Tuning a minibinder against PTS sugar transporter subunit IIB

The target is PTS sugar transporter subunit IIB from the Terrabacteria group, possibly a single domain of it.

Target sequence: MNILLACSSGMSTSLVVKKMQEAAAKRNLECKIWAVAQDKVEEEMKKADVLLIGPQMRFLKQKFETMAKEIGINMDIIKPMDYGRCDGNAILDAAIDLIKE

Starting design: SSPTDEALAVIIAVQELLEHGEEEAKNLRKVKDEDLKQIKNPELREIMRKLVKIAKSGKLDRKELEKLLKEAERIVKRIEKANQ

The design is a helical minibinder of 84 residues. Its first helix lies across target Pro55, Gln56, Arg58 and Pro80. Its second hydrogen-bonds to target Ser8 and Ser9, while binder Val31 and Met48 rest against target Phe59. All structures and outcomes here come from a model's predictions, and none from the laboratory.

Each variant is built on the running best, initially the starting design, and compared with it. Mutations always name binder residues.

1. What do Leu8Glu, Val14Thr and Glu16Phe do together? In helix 1, Leu8 touches target Pro80 and Met81, Glu16 touches target Gln56, and Val14 has no stable contact. Prediction: affinity is lower, and the starting design stays. The model cannot place this variant reliably. A charge beside nonpolar target residues may be costly, but the mutations cannot be separated.

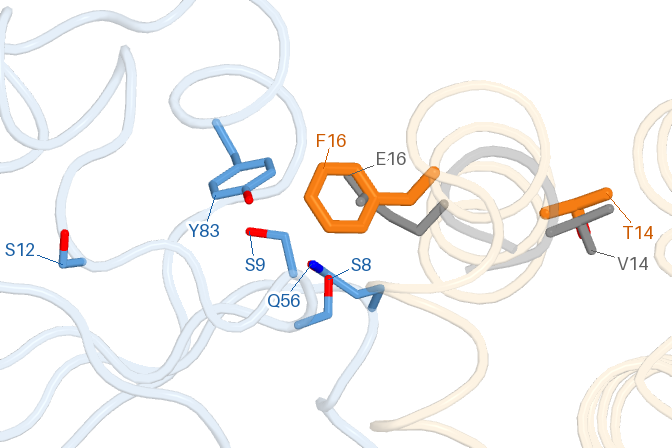
Glu16Phe and Val14Thr near target Ser8, Gln56 and Tyr83, with old side chains gray, new ones orange and target residues blue. Only one of the repeated predictions is pictured each time, with dashes for its possible hydrogen bonds; some don't hold up in repeat predictions, and the text doesn't count them.

2. Does Glu23Gln matter? Glu23, in helix 2, hydrogen-bonds to target Ser9. Prediction: affinity is essentially unchanged, and the mutation is not kept. Gln23 only grazes target Gly10, suggesting that the original bond contributes little at this stage.

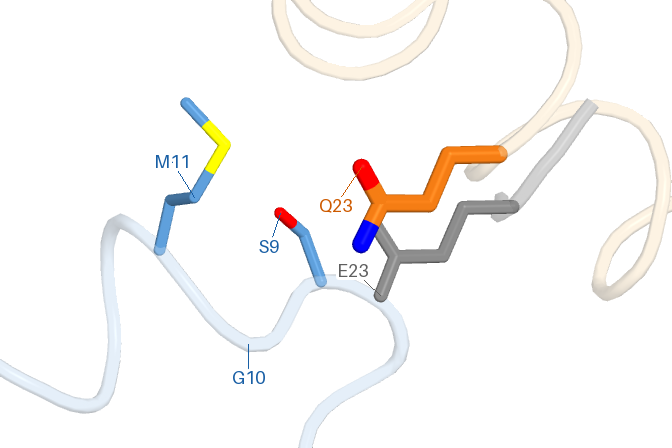
Glu23Gln with target Ser9, Gly10 and Met11.

3. What follows from Ile39Val? This loop isoleucine just brushes target Phe59. Prediction: affinity is higher, and the variant becomes the running best. The smaller valine also brushes the ring, while binder Gln38 loses its hydrogen bond to the Phe59 backbone. These contacts do not explain the gain.

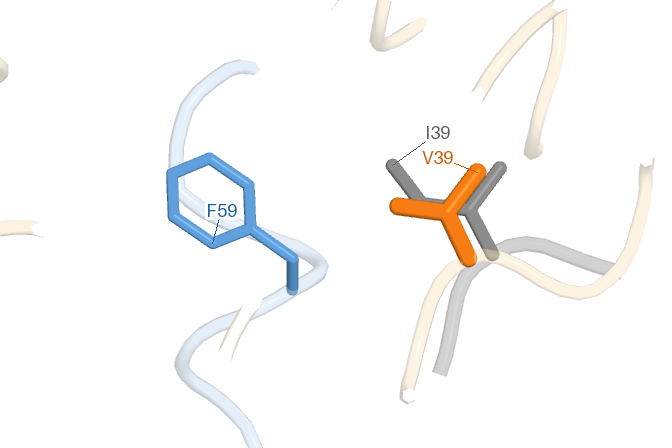
Ile39Val beside target Phe59.

4. How do Glu24Ser and Lys30Thr fare? In helix 2, Glu24 hydrogen-bonds to target Ser8, and Lys30 forms a salt bridge with target Asp39. Prediction: the pair is expected to reduce affinity and is dropped. Ser24 scarcely reaches target Ser8 and Ser9, and Thr30 bonds to target Gln38 instead. New hydrogen bonds elsewhere apparently do not compensate for shortening both side chains.

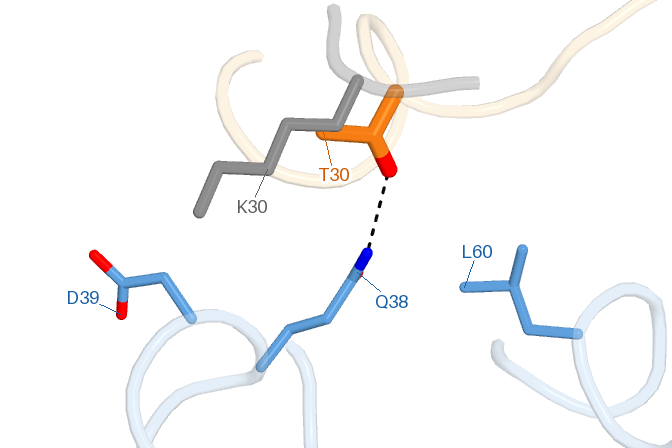
Lys30Thr with target Gln38, Asp39 and Leu60.

5. What about Asp5Trp, Ile12Gln and Met48Phe? In helix 1, Asp5 touches target Pro80, and Ile12 nestles among target Pro55, Gln56, Pro80 and Tyr83. Met48, in helix 4, meets target Phe59. Prediction: affinity is much lower, so none is kept. No dependable binding arrangement emerges. Polar glutamine in the largely hydrophobic site of Ile12 is a plausible cause, though either new aromatic ring could contribute.

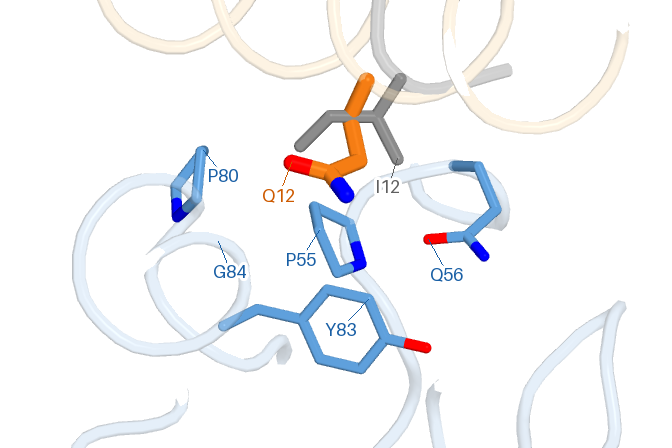
Ile12Gln among target Pro55, Gln56, Pro80 and Tyr83.

6. What is the effect of Ser2Ile and Ala9Met? Ser2, in a loop, grazes target Arg58, while Ala9, in helix 1, sits against target Pro55 and Arg58. Prediction: these mutations are expected to reduce affinity sharply and are discarded. Ile2 has no lasting contact, and Met9 lies on target Arg58 and Phe59. Binder Lys30 loses its salt bridge, and binder Asp35 and Leu36 lose packing, so the bulkier methionine may be shifting the binder.

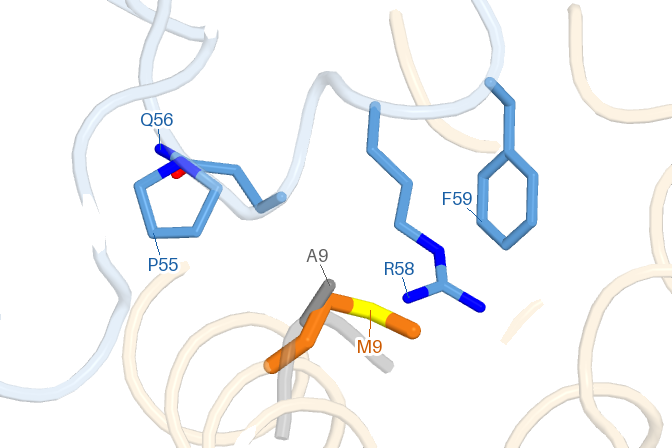
Ala9Met with target Pro55, Arg58 and Phe59.

7. How does His20Val perform? His20, in helix 1, now rests on target Met11. Prediction: affinity is far lower, and the running best stands. Val20 touches target Gly10, binder Glu24 loses its bond to target Ser8, and binder Val31 and Leu36 leave target Phe59. In this background, the smaller residue seems to disturb how the binder sits.

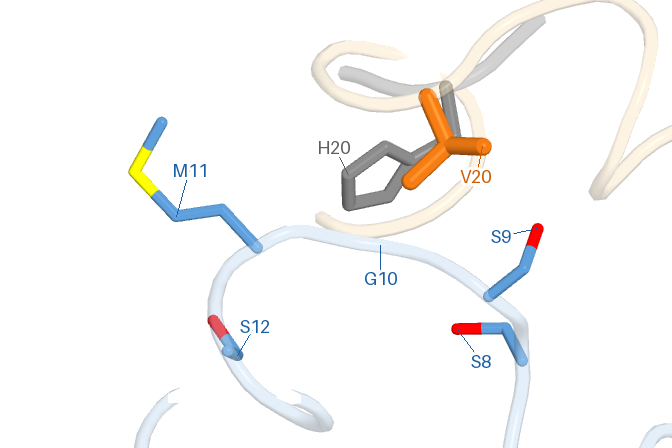
His20Val near target Gly10 and Met11.

8. What happens with Glu24Met and Val76Gln? Glu24 hydrogen-bonds to target Ser8, whereas Val76, in helix 5, has no regular target contact. Prediction: affinity is much lower, and both are dropped. Met24 leans on target Gln56 but cannot replace the hydrogen bond. Gln76 stays clear of the target, although it could weaken the binder's own packing.

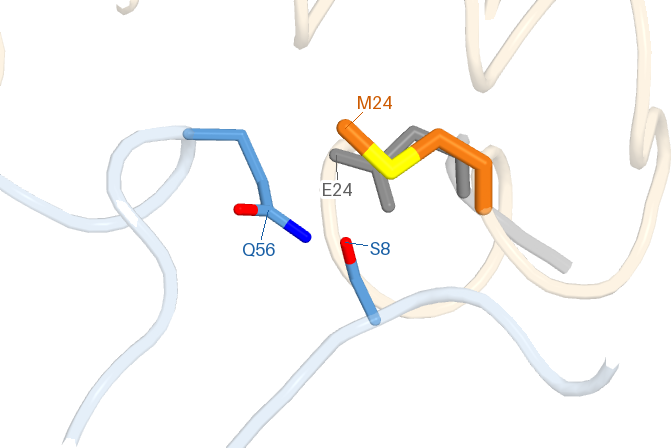
Glu24Met with target Ser8 and Gln56.

9. How do Val10Ala and Ala13Gln compare with the running best? Both lie in helix 1, where Val10 has no steady partner and Ala13 touches target Gln56. Prediction: the pair is expected to enhance affinity and is carried forward. Ala10 grazes target Arg58. Gln13 keeps the packing and adds hydrogen bonds to Arg58 and the Gln56 backbone. Its long polar side chain probably helps offset losses elsewhere, including the salt bridge of binder Lys30, though it is not tested alone.

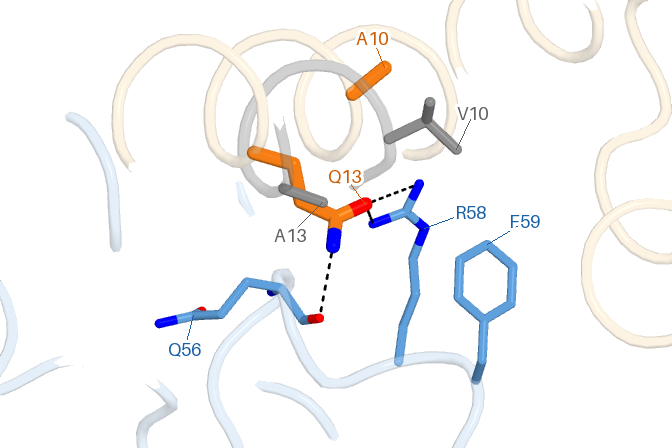
Ala13Gln and Val10Ala near target Gln56, Arg58 and Phe59.

10. What comes of His20Val, Met48Pro and Leu65Ile? His20 now touches target Ser9 and Met11, Met48 skims target Arg58 and Phe59, and Leu65, in helix 5, has no stable contact. Prediction: affinity is higher, making this the running best. Val20 meets target Ser8, Pro48 settles against target Phe59, and Ile65 stays off the interface. Binder Glu6 gains a salt bridge with target Arg58, while binder Glu24 loses its bond to Ser8. Since His20Val alone did badly in variant 7, its effect probably depends on the other substitutions present.

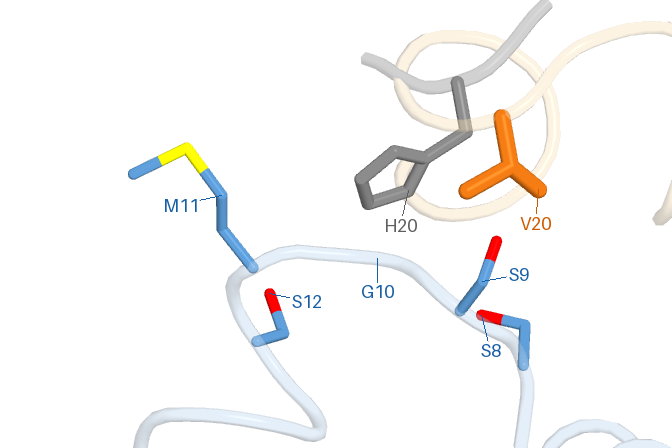
His20Val with target Ser8, Ser9 and Met11.

11. Where do Gln13Ile and Glu24Tyr lead? Gln13 hydrogen-bonds to target Gln56 and Arg58, and Glu24 now only brushes Gln56. Prediction: affinity is far lower, and neither is kept. Tyr24 packs against target Ser8 and Gln56 and bonds to the latter's backbone. Ile13 retains only packing on Gln56, and binder Glu6 loses its salt bridge. Breaking the polar network around Arg58 likely outweighs what tyrosine adds.

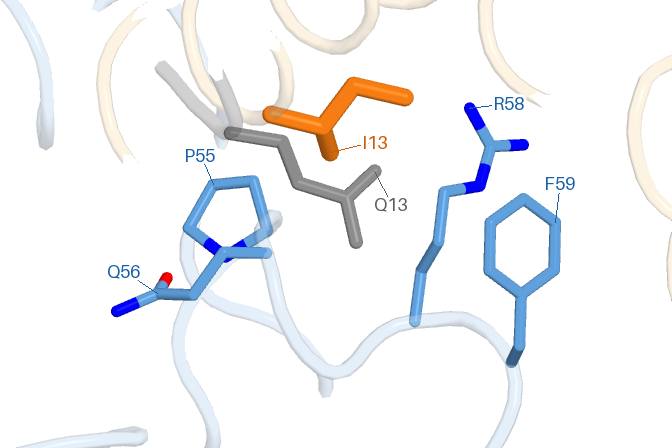
Gln13Ile with target Gln56 and Arg58.

12. What do Glu6Trp and Glu23Asp change? Glu6, in helix 1, pairs with target Arg58. Glu23 touches target Ser8 and bonds to both the side chain and backbone of target Ser9. Prediction: they are expected to reduce affinity greatly and are left behind. Trp6 lies against target Arg58 and Phe59 but offers no countercharge. The shorter Asp23 still bonds to Ser9, yet loses the backbone bond and the packing. Either loss could matter.

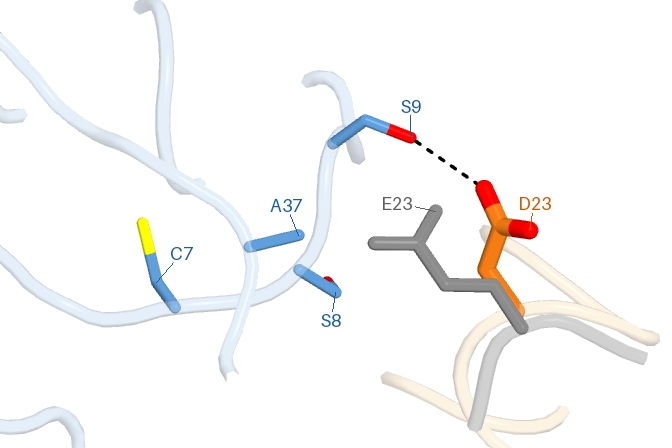
Glu23Asp near target Ser8, Ser9 and Ala37.

13. What does Glu6Arg do alone? Glu6 packs against target Arg58 and forms a salt bridge with it. Prediction: affinity is much lower, so glutamate stays. The model finds no convincing placement for the binder, probably because an attractive charge pair has become a repulsive one.

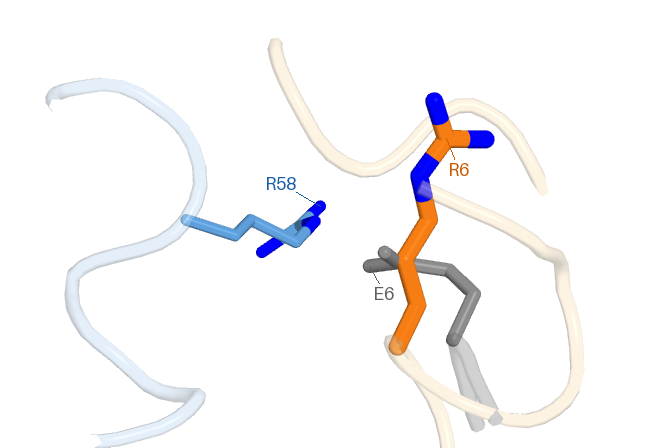
Glu6Arg beside target Arg58.

14. How do Glu16Lys and Lys30Glu fare together? Glu16 now touches and hydrogen-bonds to target Ser8 and Gln56, while Lys30 grazes target Gln38. Prediction: the swap is expected to enhance affinity and becomes the running best. Lys16 keeps the packing and bonds to target Ser12, Thr13 and the backbones of Ser8 and Ser9. Glu30 bonds to target Gln38 and forms a salt bridge with target Lys63. Binder Glu24 also regains its bond to Ser8. Lysine's amino group plausibly suits this oxygen-rich patch, but either mutation could drive the gain.

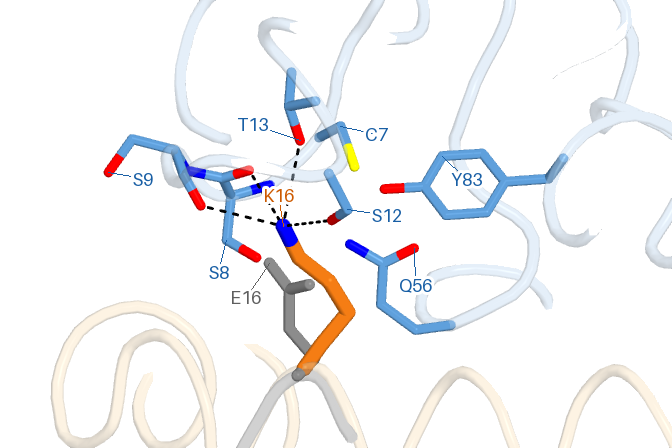
Glu16Lys among target Ser8, Ser9, Ser12, Thr13 and Gln56.

15. What results from Glu6Tyr and Leu8Glu? Glu6 holds its salt bridge with target Arg58, and Leu8 rests on target Met81. Prediction: affinity is far lower, and the running best is retained. Tyr6 hardly reaches Arg58, and Glu8 merely skims target Pro80. Giving up both a charge pair and a hydrophobic contact is the likely cause.

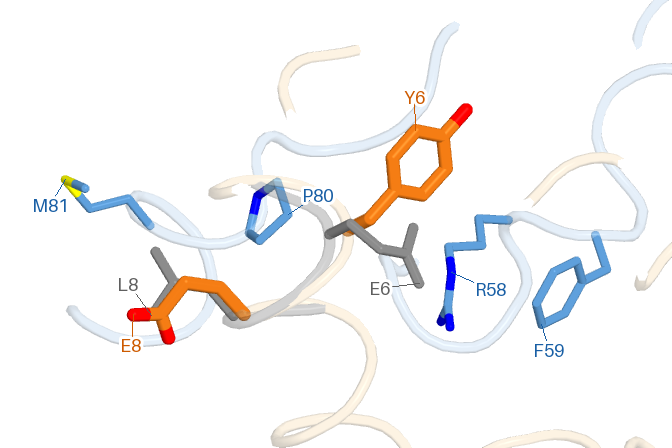
Glu6Tyr and Leu8Glu with target Arg58, Pro80 and Met81.

16. What about Lys16Tyr and Glu19Arg? Lys16 bonds to target Ser8, Ser9, Ser12 and Thr13. Glu19, also in helix 1, touches target Gly10 and bonds to target Ser12 and the backbones of Met11 and Ser12. Prediction: affinity is lower, and both are dropped. Tyr16 packs broadly and bonds to target Thr13 and Tyr83, but Arg19 has no lasting contact. Backbone NH groups at the start of a helix generally welcome an acid, so losing Glu19 may be the greater cost.

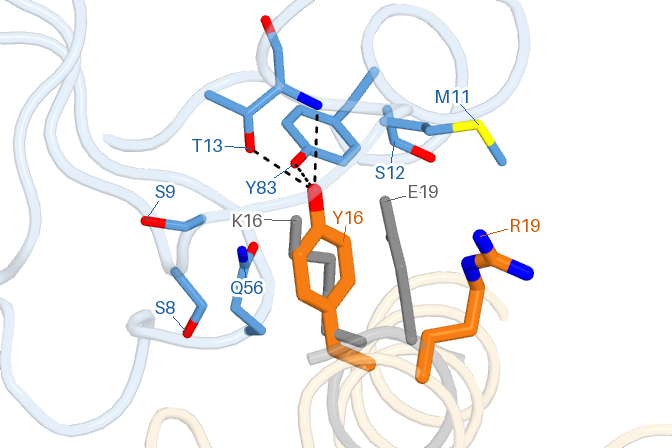
Lys16Tyr and Glu19Arg near target Met11, Ser12, Thr13 and Tyr83.

The best design overall is variant 14, with a confidently modelled interface and much higher predicted affinity than the start. It carries Val10Ala, Ala13Gln, Glu16Lys, His20Val, Lys30Glu, Ile39Val, Met48Pro and Leu65Ile.

Final design: SSPTDEALAAIIQVQKLLEVGEEEAKNLREVKDEDLKQVKNPELREIPRKLVKIAKSGKLDRKEIEKLLKEAERIVKRIEKANQ

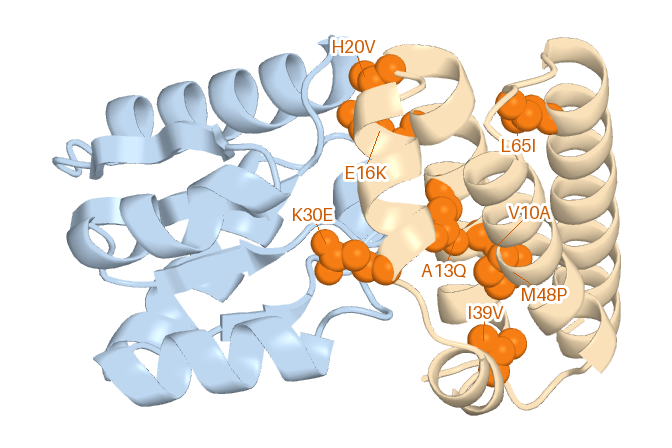
The whole final complex, with the target pale blue, the binder pale orange and side chains that differ from the start as orange spheres.

What does this target want from a binder? Along helix 1, the predictions favor hydrophobic Leu8 and Ile12 and a small Ala9 against the target patch of Pro55, Pro80, Met81 and Tyr83. They favor an acid at binder position 6 facing target Arg58, with Gln13 bonding nearby. The target stretch from Ser8 to Thr13 is matched by long polar side chains: binder Lys16, Glu19, Glu23 and Glu24. Binder Glu30 complements target Lys63, while binder Val31, Leu36, Val39 and Pro48 give target Phe59 a nonpolar surround.

The predictions argue most directly against a positive charge at binder position 6. With less certainty, because the mutations come in groups, they disfavor aromatics there, polar residues at 8 and 12, bulk at 9, a nonpolar residue at 13, arginine at 19, and serine, methionine or tyrosine at 24. Valine at 20 is favored only in combination with other mutations.